# Replacements in a minibinder against a bdelloid molybdenum cofactor carrier

The target was a molybdenum cofactor carrier from Bdelloidea, or possibly one domain of that protein. Its binding site was mostly helical, with a small hydrophobic patch bordered by charged side chains. All structures and binding changes described here were predicted by computation, and none was observed experimentally.

Target sequence: MLKKIITGGQTGVDRSALDVAIELNYEYGGWCPHGRKAEDGIIDPIKYANLEETSTDHYPQRTEFNVRDSDGTLIIVVGGEDAMDRGSKLTVDMTKKYEKPLFTVNLNEEDNSANETKVIEWLSTNKIEILNIAGPREETLPGIYKKAEIFLRNLLPKIKS

Starting binder, 63 residues: QFNPNATPAQLIAELRDIANTMEFAAKQMAEPSSSEEMKVRYRKLFDESAAEFDRVLARLKAQ

A model of the two together, with the target as the first chain:
Amino acid sequence: MLKKIITGGQTGVDRSALDVAIELNYEYGGWCPHGRKAEDGIIDPIKYANLEETSTDHYPQRTEFNVRDSDGTLIIVVGGEDAMDRGSKLTVDMTKKYEKPLFTVNLNEEDNSANETKVIEWLSTNKIEILNIAGPREETLPGIYKKAEIFLRNLLPKIKS
Amino acid sequence: QFNPNATPAQLIAELRDIANTMEFAAKQMAEPSSSEEMKVRYRKLFDESAAEFDRVLARLKAQ
Repeated sequence: MLKKIITGGQTGVDRSALDVAIELNYEYGGWCPHGRKAEDGIIDPIKYANLEETSTDHYPQRTEFNVRDSDGTLIIVVGGEDAMDRGSKLTVDMTKKYEKPLFTVNLNEEDNSANETKVIEWLSTNKIEILNIAGPREETLPGIYKKAEIFLRNLLPKIKS
Repeated sequence: QFNPNATPAQLIAELRDIANTMEFAAKQMAEPSSSEEMKVRYRKLFDESAAEFDRVLARLKAQ
């Protein structure tokens, strides 16, 4: 049963997952870069207190640690694998390095109920308790925060026991 | 595509972040524990990041 959500604290998908987890009183955490670096400045240390800093401010280090320290990774994208940004490609490579389950959901513009069903089945089949959530940052894919927020608001209540 | 309205400072920061990914990939390729399959993946990540670096650099020079 899913118990905890972790992210890197970046804008876009990462931030959306943190905000939804906090809103739904879900346990959250994850590794963020040294200095709490993100595209929009310093990650709020009061609001996102459960994030821990890696030793460098390099995004790859905390991306690796979040894959390593999860039971599986969910990547949320729009536009399919051909539209994957550099950070998401690195996330895929880390899941291969650590031999961890990976699911990539490509959001539909309207109805994502089938995607929700697929994610729920994947979580159960792989016995995922600590889920790393990753995807594009806001400046790479404007609007992704809101799309991920809607999706996660529908998904996460269906999973929590 | 990274922020089409990025300032020069934002483009420089993006170049740094791309370079950090290239460095990571290069270090992973050099690790004795990396399998041949993973080395192919790291080479691809490096090459794609280098191409991205060139595009962002071109945007900066066009300023």

The binder met the site with an N-terminal loop and two helices. F24 of helix 1 and Y42 and L45 of helix 2 lay against the patch formed by target P60, L90 and M94, while acidic binder residues paired with target K37, R86, K89 and R137. Each mutant was built from and compared with the reference, the best design up to that point, initially the starting binder.

## Helix 1 and the target arginines

E14R/I18Q/Y42W was predicted to bind the target much more loosely than the reference. In helix 1, E14 had formed salt bridges with target R86 and R137. R14 paired with target E139 instead but placed a positive charge near R137, a plausible penalty. Q18 hydrogen-bonded to R86 where isoleucine had packed, and W42 extended from target M94 to D93 and K97. Binder F2, T21 and F24 lost their packing on target R137, R86 and L90, respectively.

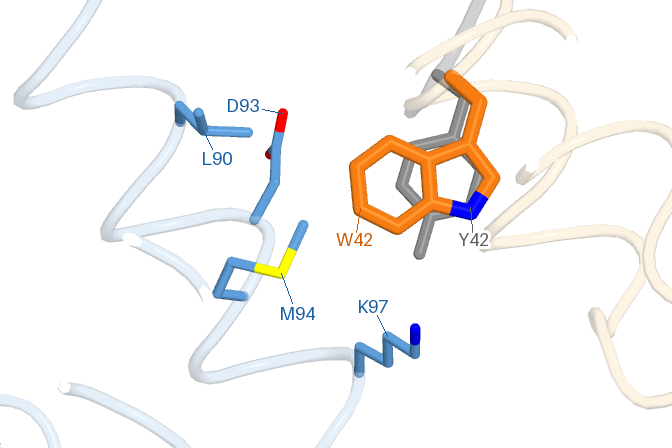
Y42W beside target L90, D93, M94 and K97, with the old side chain gray, the new one orange and target residues blue. Only one of the repeated predictions is pictured each time, with dashes for its possible hydrogen bonds; the discussion ignores those that don't recur across predictions.

The computed outcome for E14L/N20T/M38Y was strongly negative for binding. Leucine could not sustain the salt bridges of E14, and the other replacements altered residues that had rested on target H58 (N20) and on D93, K96 and K97 (M38). No reliable complex emerged, so the new contacts were unknown.

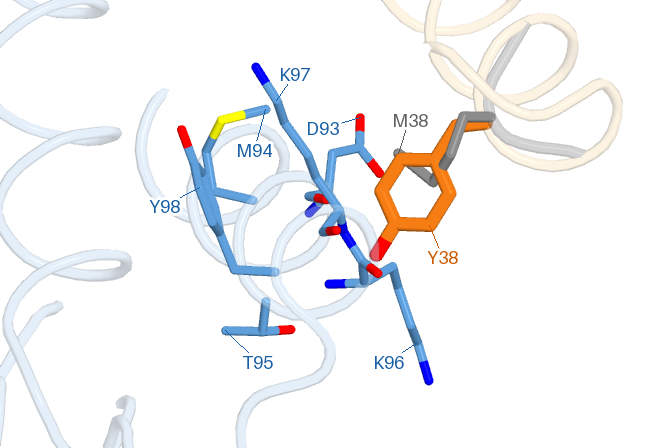
M38Y near target D93, K96 and K97, with the mutant overlaid on the reference pose.

Predicted binding strength for E14R/E52K was far lower than for the reference. Both glutamates, one on each helix, had paired with target R86. The binder adopted another pose, with R14 grazing target H34 and K52 making no lasting contact. Reversing both charges probably made this basic region inhospitable.

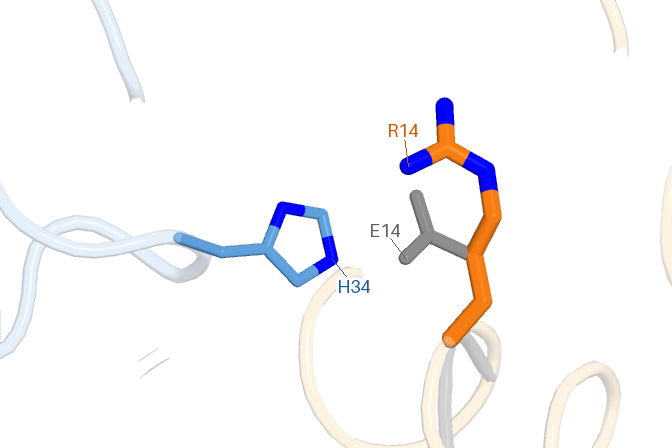
E14R and target H34, with the reference overlaid on the mutant's pose.

With N3M/E14I/Y42R installed, the design was modelled as a greatly inferior binder. It too bound in a different arrangement. The backbone hydrogen bond from loop residue 3 to target E139 disappeared, I14 only brushed target T56, and R42 left target M94 for the fringes of Y98 and K100.

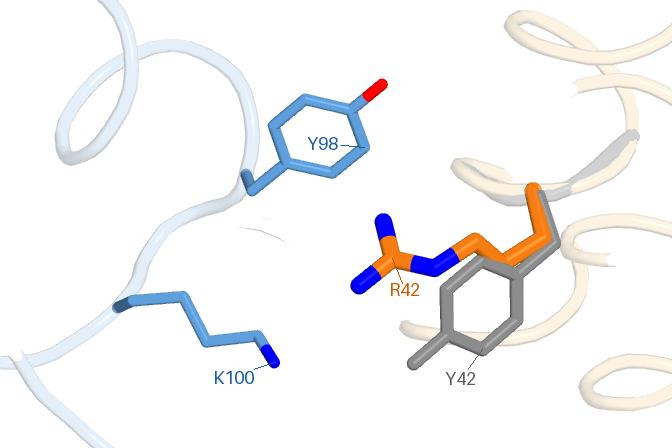
Y42R near target Y98 and K100, with the reference overlaid on the mutant's pose.

## The central faces of both helices

N20Y/T21D/Q28D, all in helix 1, was expected to bind about as tightly as the reference and was not retained. Y20 rested on target H58 as asparagine had. D21 added a salt bridge to target R86 and packing on P60, whereas D28 lost the hydrogen bond to target K97. These gains and losses may have cancelled.

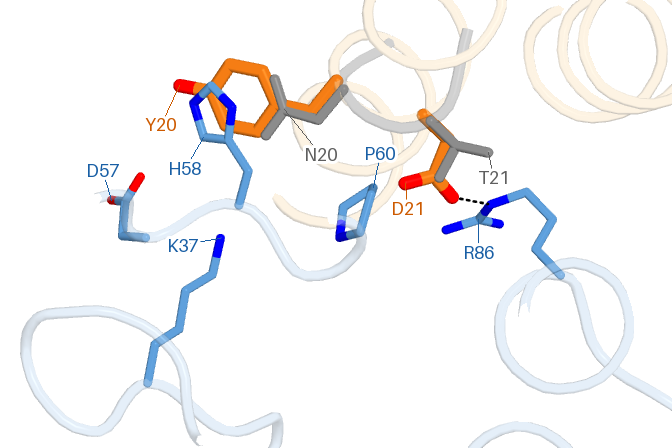
N20Y/T21D among target K37, H58, P60 and R86.

Judged against the reference, E14N/L45I/S49L conferred greatly diminished predicted binding. N14 offered only a hydrogen bond to target R86 in place of the salt bridges. In helix 2, I45 shifted from target L90 to D93, and L49 packed on R86, which serine had scarcely reached. Binder T21 gained target P60 while F2 lost R137. The added packing apparently did not offset the lost charge pairing and hydrophobic contact.

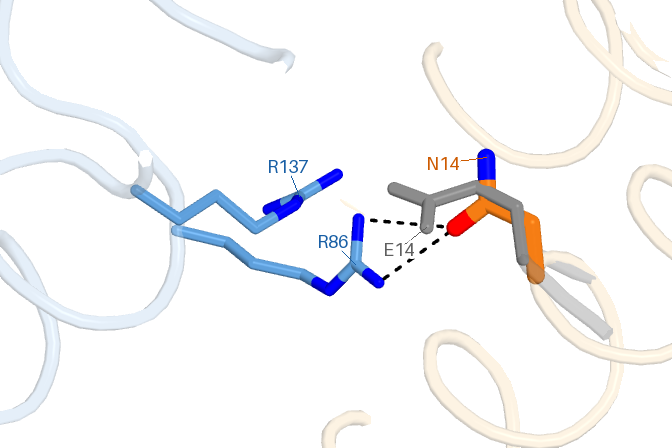
E14N beside target R86 and R137.

D17E/F24I/M38K was predicted to bind far more loosely, and no dependable pose was obtained. D17 had paired with target K37 and rested on Y59, while F24 had spanned target P60, E64, L90 and M94. Isoleucine may have covered that surface poorly, and K38 would have brought positive charge toward target K96 and K97.

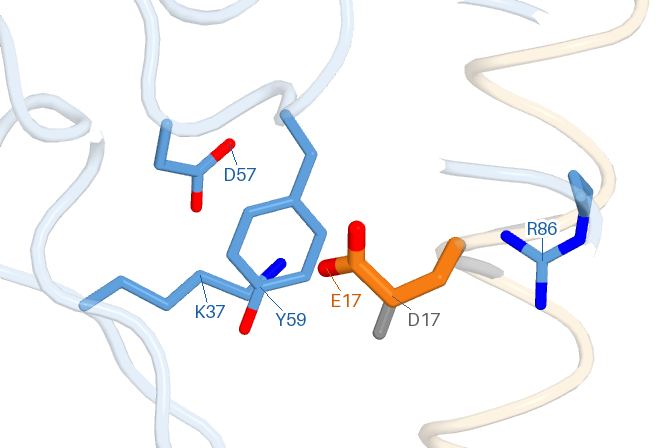
D17E near target K37, Y59 and R86, with the mutant overlaid on the reference pose.

For E14L/E48D, the calculated effect on binding was strongly negative. D48 preserved the salt bridge to target K89, but L14 made only marginal contact with target R86, and binder F2 lost its packing on R137. The contacts pointed to position 14 as the likelier cause, although neither replacement was tested alone.

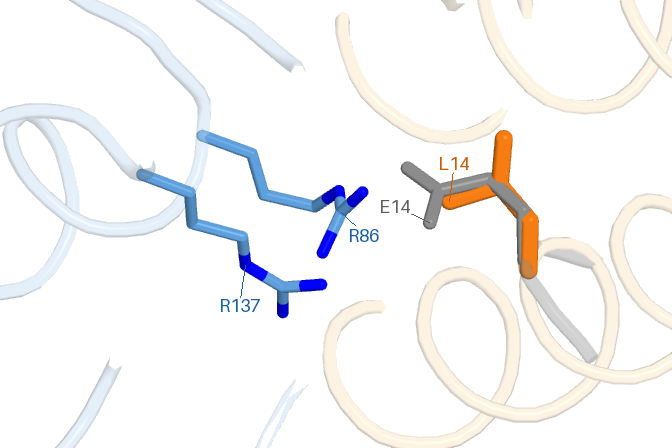
E14L beside target R86 and R137.

## The N-terminal loop and the borders of the site

Modelled binding strength for F2L/R16Q was higher than for the reference, and this mutant became the new reference. In the loop, F2 had packed on target R137, whereas L2 lightly touched R137, E139 and T140. Position 16 had no persistent target contact in either form. The contacts did not explain the gain, though removing an arginine may have suited the basic site.

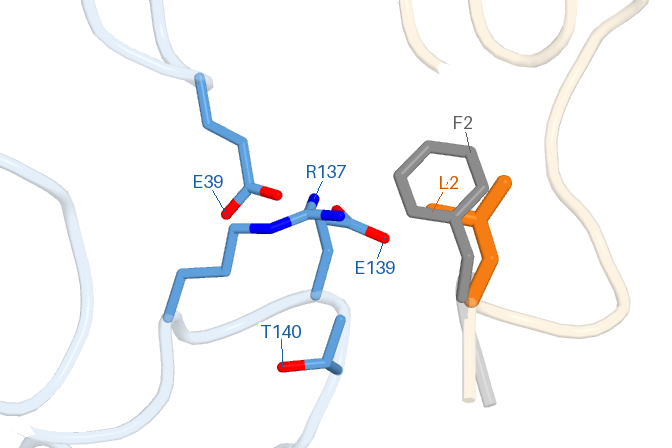
F2L near target R137, E139 and T140.

Carrying E14R/M38F/Y42Q, the design was computed to be an equivalent binder, and the reference stood. R14 lost the salt bridges and lay near the like charge of target R86, but binder D17 now paired with R137. F38 covered target D93, M94 and K97, where methionine had contacted K96 and K97. Q42 traded packing on M94 for a hydrogen bond to D93. These contacts may have compensated, showing that E14 was not indispensable in every setting.

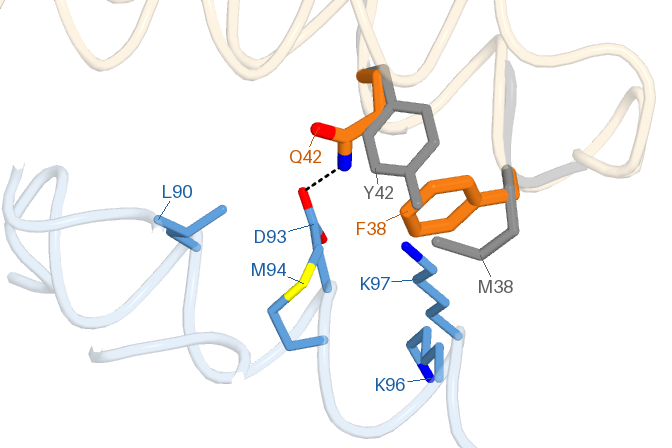
M38F/Y42Q beside target D93, M94, K96 and K97.

I18K/N20Q was expected to bind much more weakly than the reference. The pose changed, leaving K18 without a stable partner and moving residue 20 from target H58 to target I42. Because I18 had packed against target R86, repulsion between lysine and arginine was a reasonable explanation.

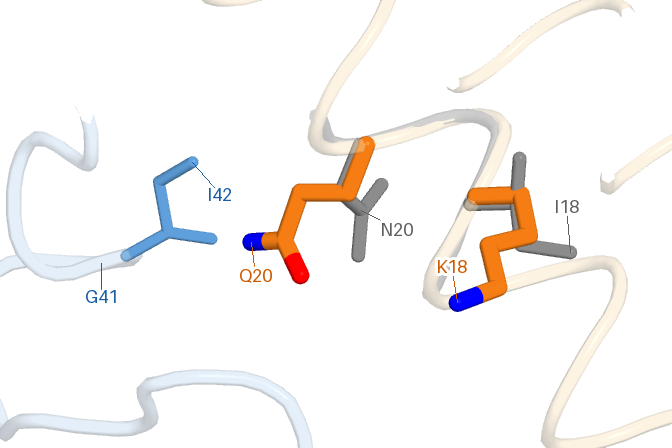
I18K/N20Q and target G41 and I42, with the reference overlaid on the mutant's pose.

Relative to the reference, D17N/N20D/A25L conferred improved predicted binding and was carried forward as the new reference. N17 stayed on target Y59 but gave up the salt bridge to K37, and D20 remained against target H58. L25 just reached target L90, which alanine had not, and binder L45 gained packing on target K89. Fuller coverage around L90 may have helped, but no single replacement could be credited.

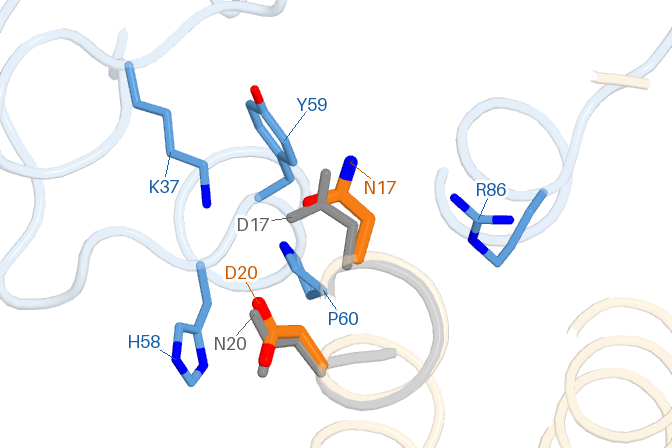
D17N/N20D among target K37, H58, Y59 and P60.

## The surface around target L90 and M94

L2V/F24E/M38E was predicted to bind far more loosely and gave no trustworthy pose. L2 had been peripheral, but F24 had occupied the hydrophobic patch and M38 had lain along target D93, K96 and K97. A carboxylate at position 24 would have faced nonpolar side chains and target E64, probably a costly mismatch.

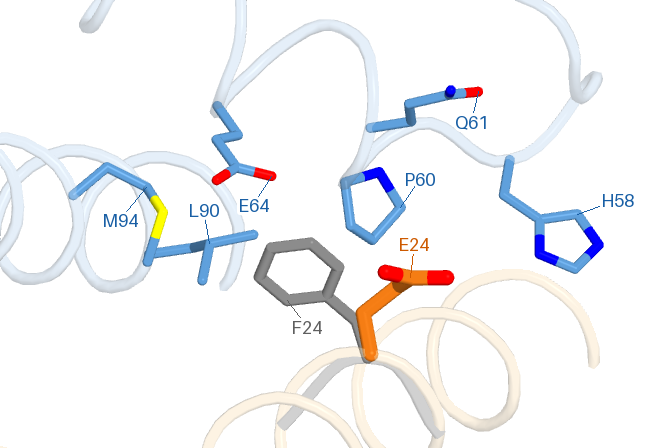
F24E near target P60, E64, L90 and M94, with the mutant overlaid on the reference pose.

The computed result for N3A/L45F was flat for binding, so the reference was kept. A3 lost the backbone hydrogen bond to target E139, while F45 retained target K89 and L90 and also reached R86. Binder Q10 gained a hydrogen bond to E139, and binder E31 a salt bridge to target K97. Position 45 thus appeared to have room for an aromatic ring.

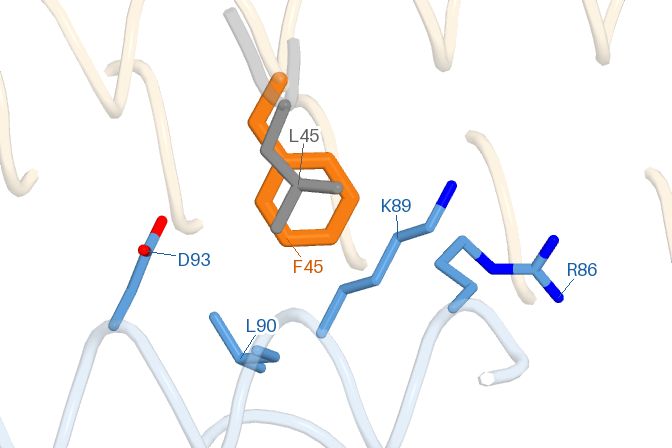
L45F beside target R86, K89, L90 and D93.

Predicted binding strength for Q10H/Q28Y/Y42D was lower than for the reference. H10, like glutamine, only skimmed target E139, on which binder N3 now packed. Y28 exchanged the hydrogen bond to target K97 for one to E64 and packed on both. D42 lost target M94 and sat near the like charge of D93, and binder M38 lost its D93 contact. The acid at position 42 was the most plausible liability.

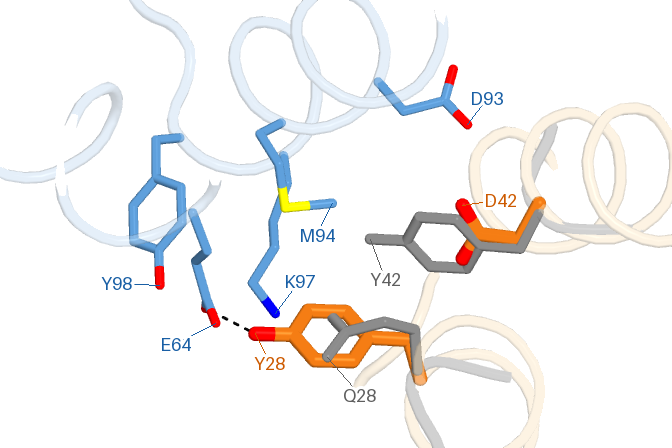
Q28Y/Y42D among target E64, D93, M94 and K97.

With D20N/M38L in place, the design was modelled as an equivalent binder and was not adopted. N20 still rested on target H58. L38 kept target K96 and K97 but not D93, which binder Y42 picked up. Restoring asparagine at no evident cost suggested that the charge of D20 had contributed little to the earlier gain.

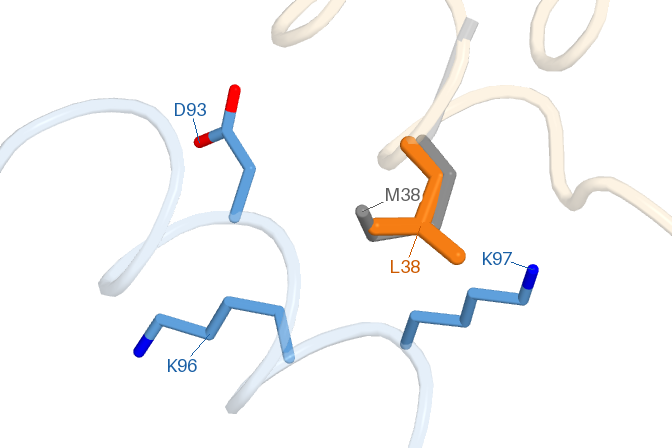
M38L beside target D93, K96 and K97.

L25R/Q28D/L45R was expected to bind much more weakly, with no credible complex. Both leucines had bordered target L90, and Q28 had hydrogen-bonded to target K97. Because Q28D had appeared in a neutral mutant, suspicion fell on the arginines, which would have put positive charge by the hydrophobic patch and near target R86 and K89.

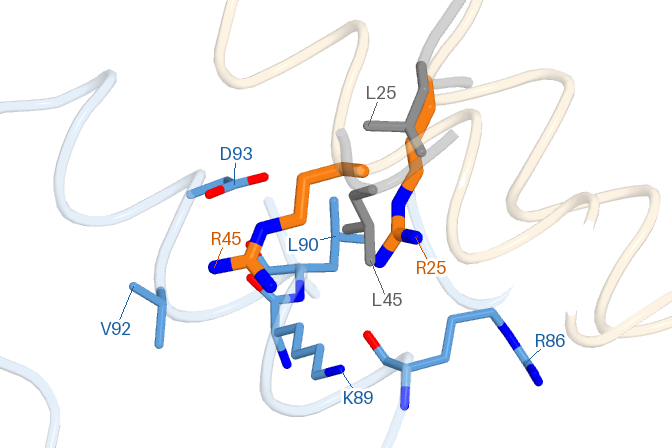
L25R/L45R near target R86, K89 and L90, with the mutant overlaid on the reference pose.

Compared with the reference, E14D/R41Y/Y42W conferred sharply diminished predicted binding, and its pose could not be established. D14 kept the charge of E14 with a shorter reach. In helix 2, R41 had paired with target D93 and packed on K96 despite their like charge, which left tyrosine a salt bridge it could not make. W42 added bulk where Y42 had met target M94. Any of these could have contributed.

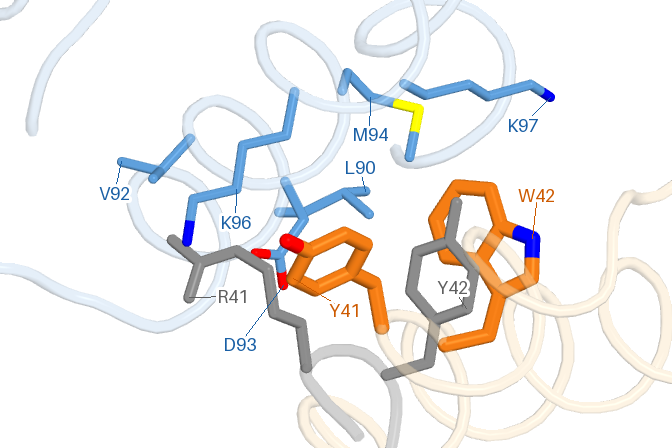
R41Y/Y42W near target D93, M94 and K96, with the mutant overlaid on the reference pose.

## The edge at target Y59 and E139

Q1S/Q10H/N17L was predicted to bind just like the reference, which was retained. S1 remained in slight contact with target E139 and T140, and H10 lost a marginal contact with E139. L17 packed on target Y59 as asparagine had, suggesting that this contact did not require a polar side chain.

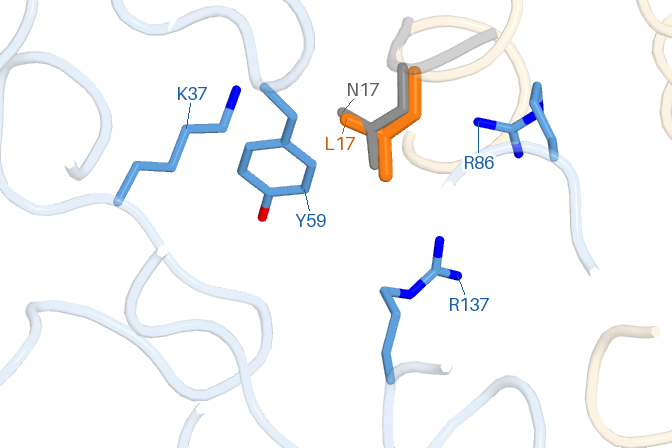
N17L among target K37, Y59, R86 and R137.

## The interface as a whole

The best design combined F2L/R16Q with D17N/N20D/A25L. It was predicted to bind far better than the starting binder, through a confidently modelled interface.

Final binder: QLNPNATPAQLIAELQNIADTMEFLAKQMAEPSSSEEMKVRYRKLFDESAAEFDRVLARLKAQ

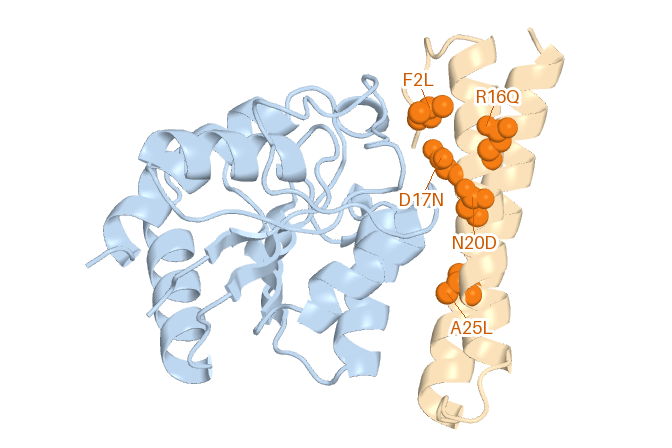
The final complex, with the target pale blue, the binder pale orange and side chains that differ from the start as orange spheres.

The predictions favored a hydrophobic center with acidic residues facing the target's basic rim, although every mutant combined replacements and individual preferences remained inferences. Binder F24 carried the packing on target P60, L90 and M94, supported by Y42 and a leucine or phenylalanine at 45, with L25 at the margin. On the rim, the favored arrangement was E14 between target R86 and R137, E52 and the nonpolar I18 against R86, E48 against K89, and binder R41 against D93.

Other positions appeared more permissive. Neutral mutants accommodated leucine at 17, tyrosine at 20, aspartate at 21, leucine or phenylalanine at 38, and changes in the N-terminal loop.

The models argued against replacing F24, placing charged residues at 38 or an acid at 42, and introducing positive charge at 18, 25, 45 or 52. They also favored keeping E14, whose replacement accompanied a large predicted loss in every case except one in which other contacts may have compensated.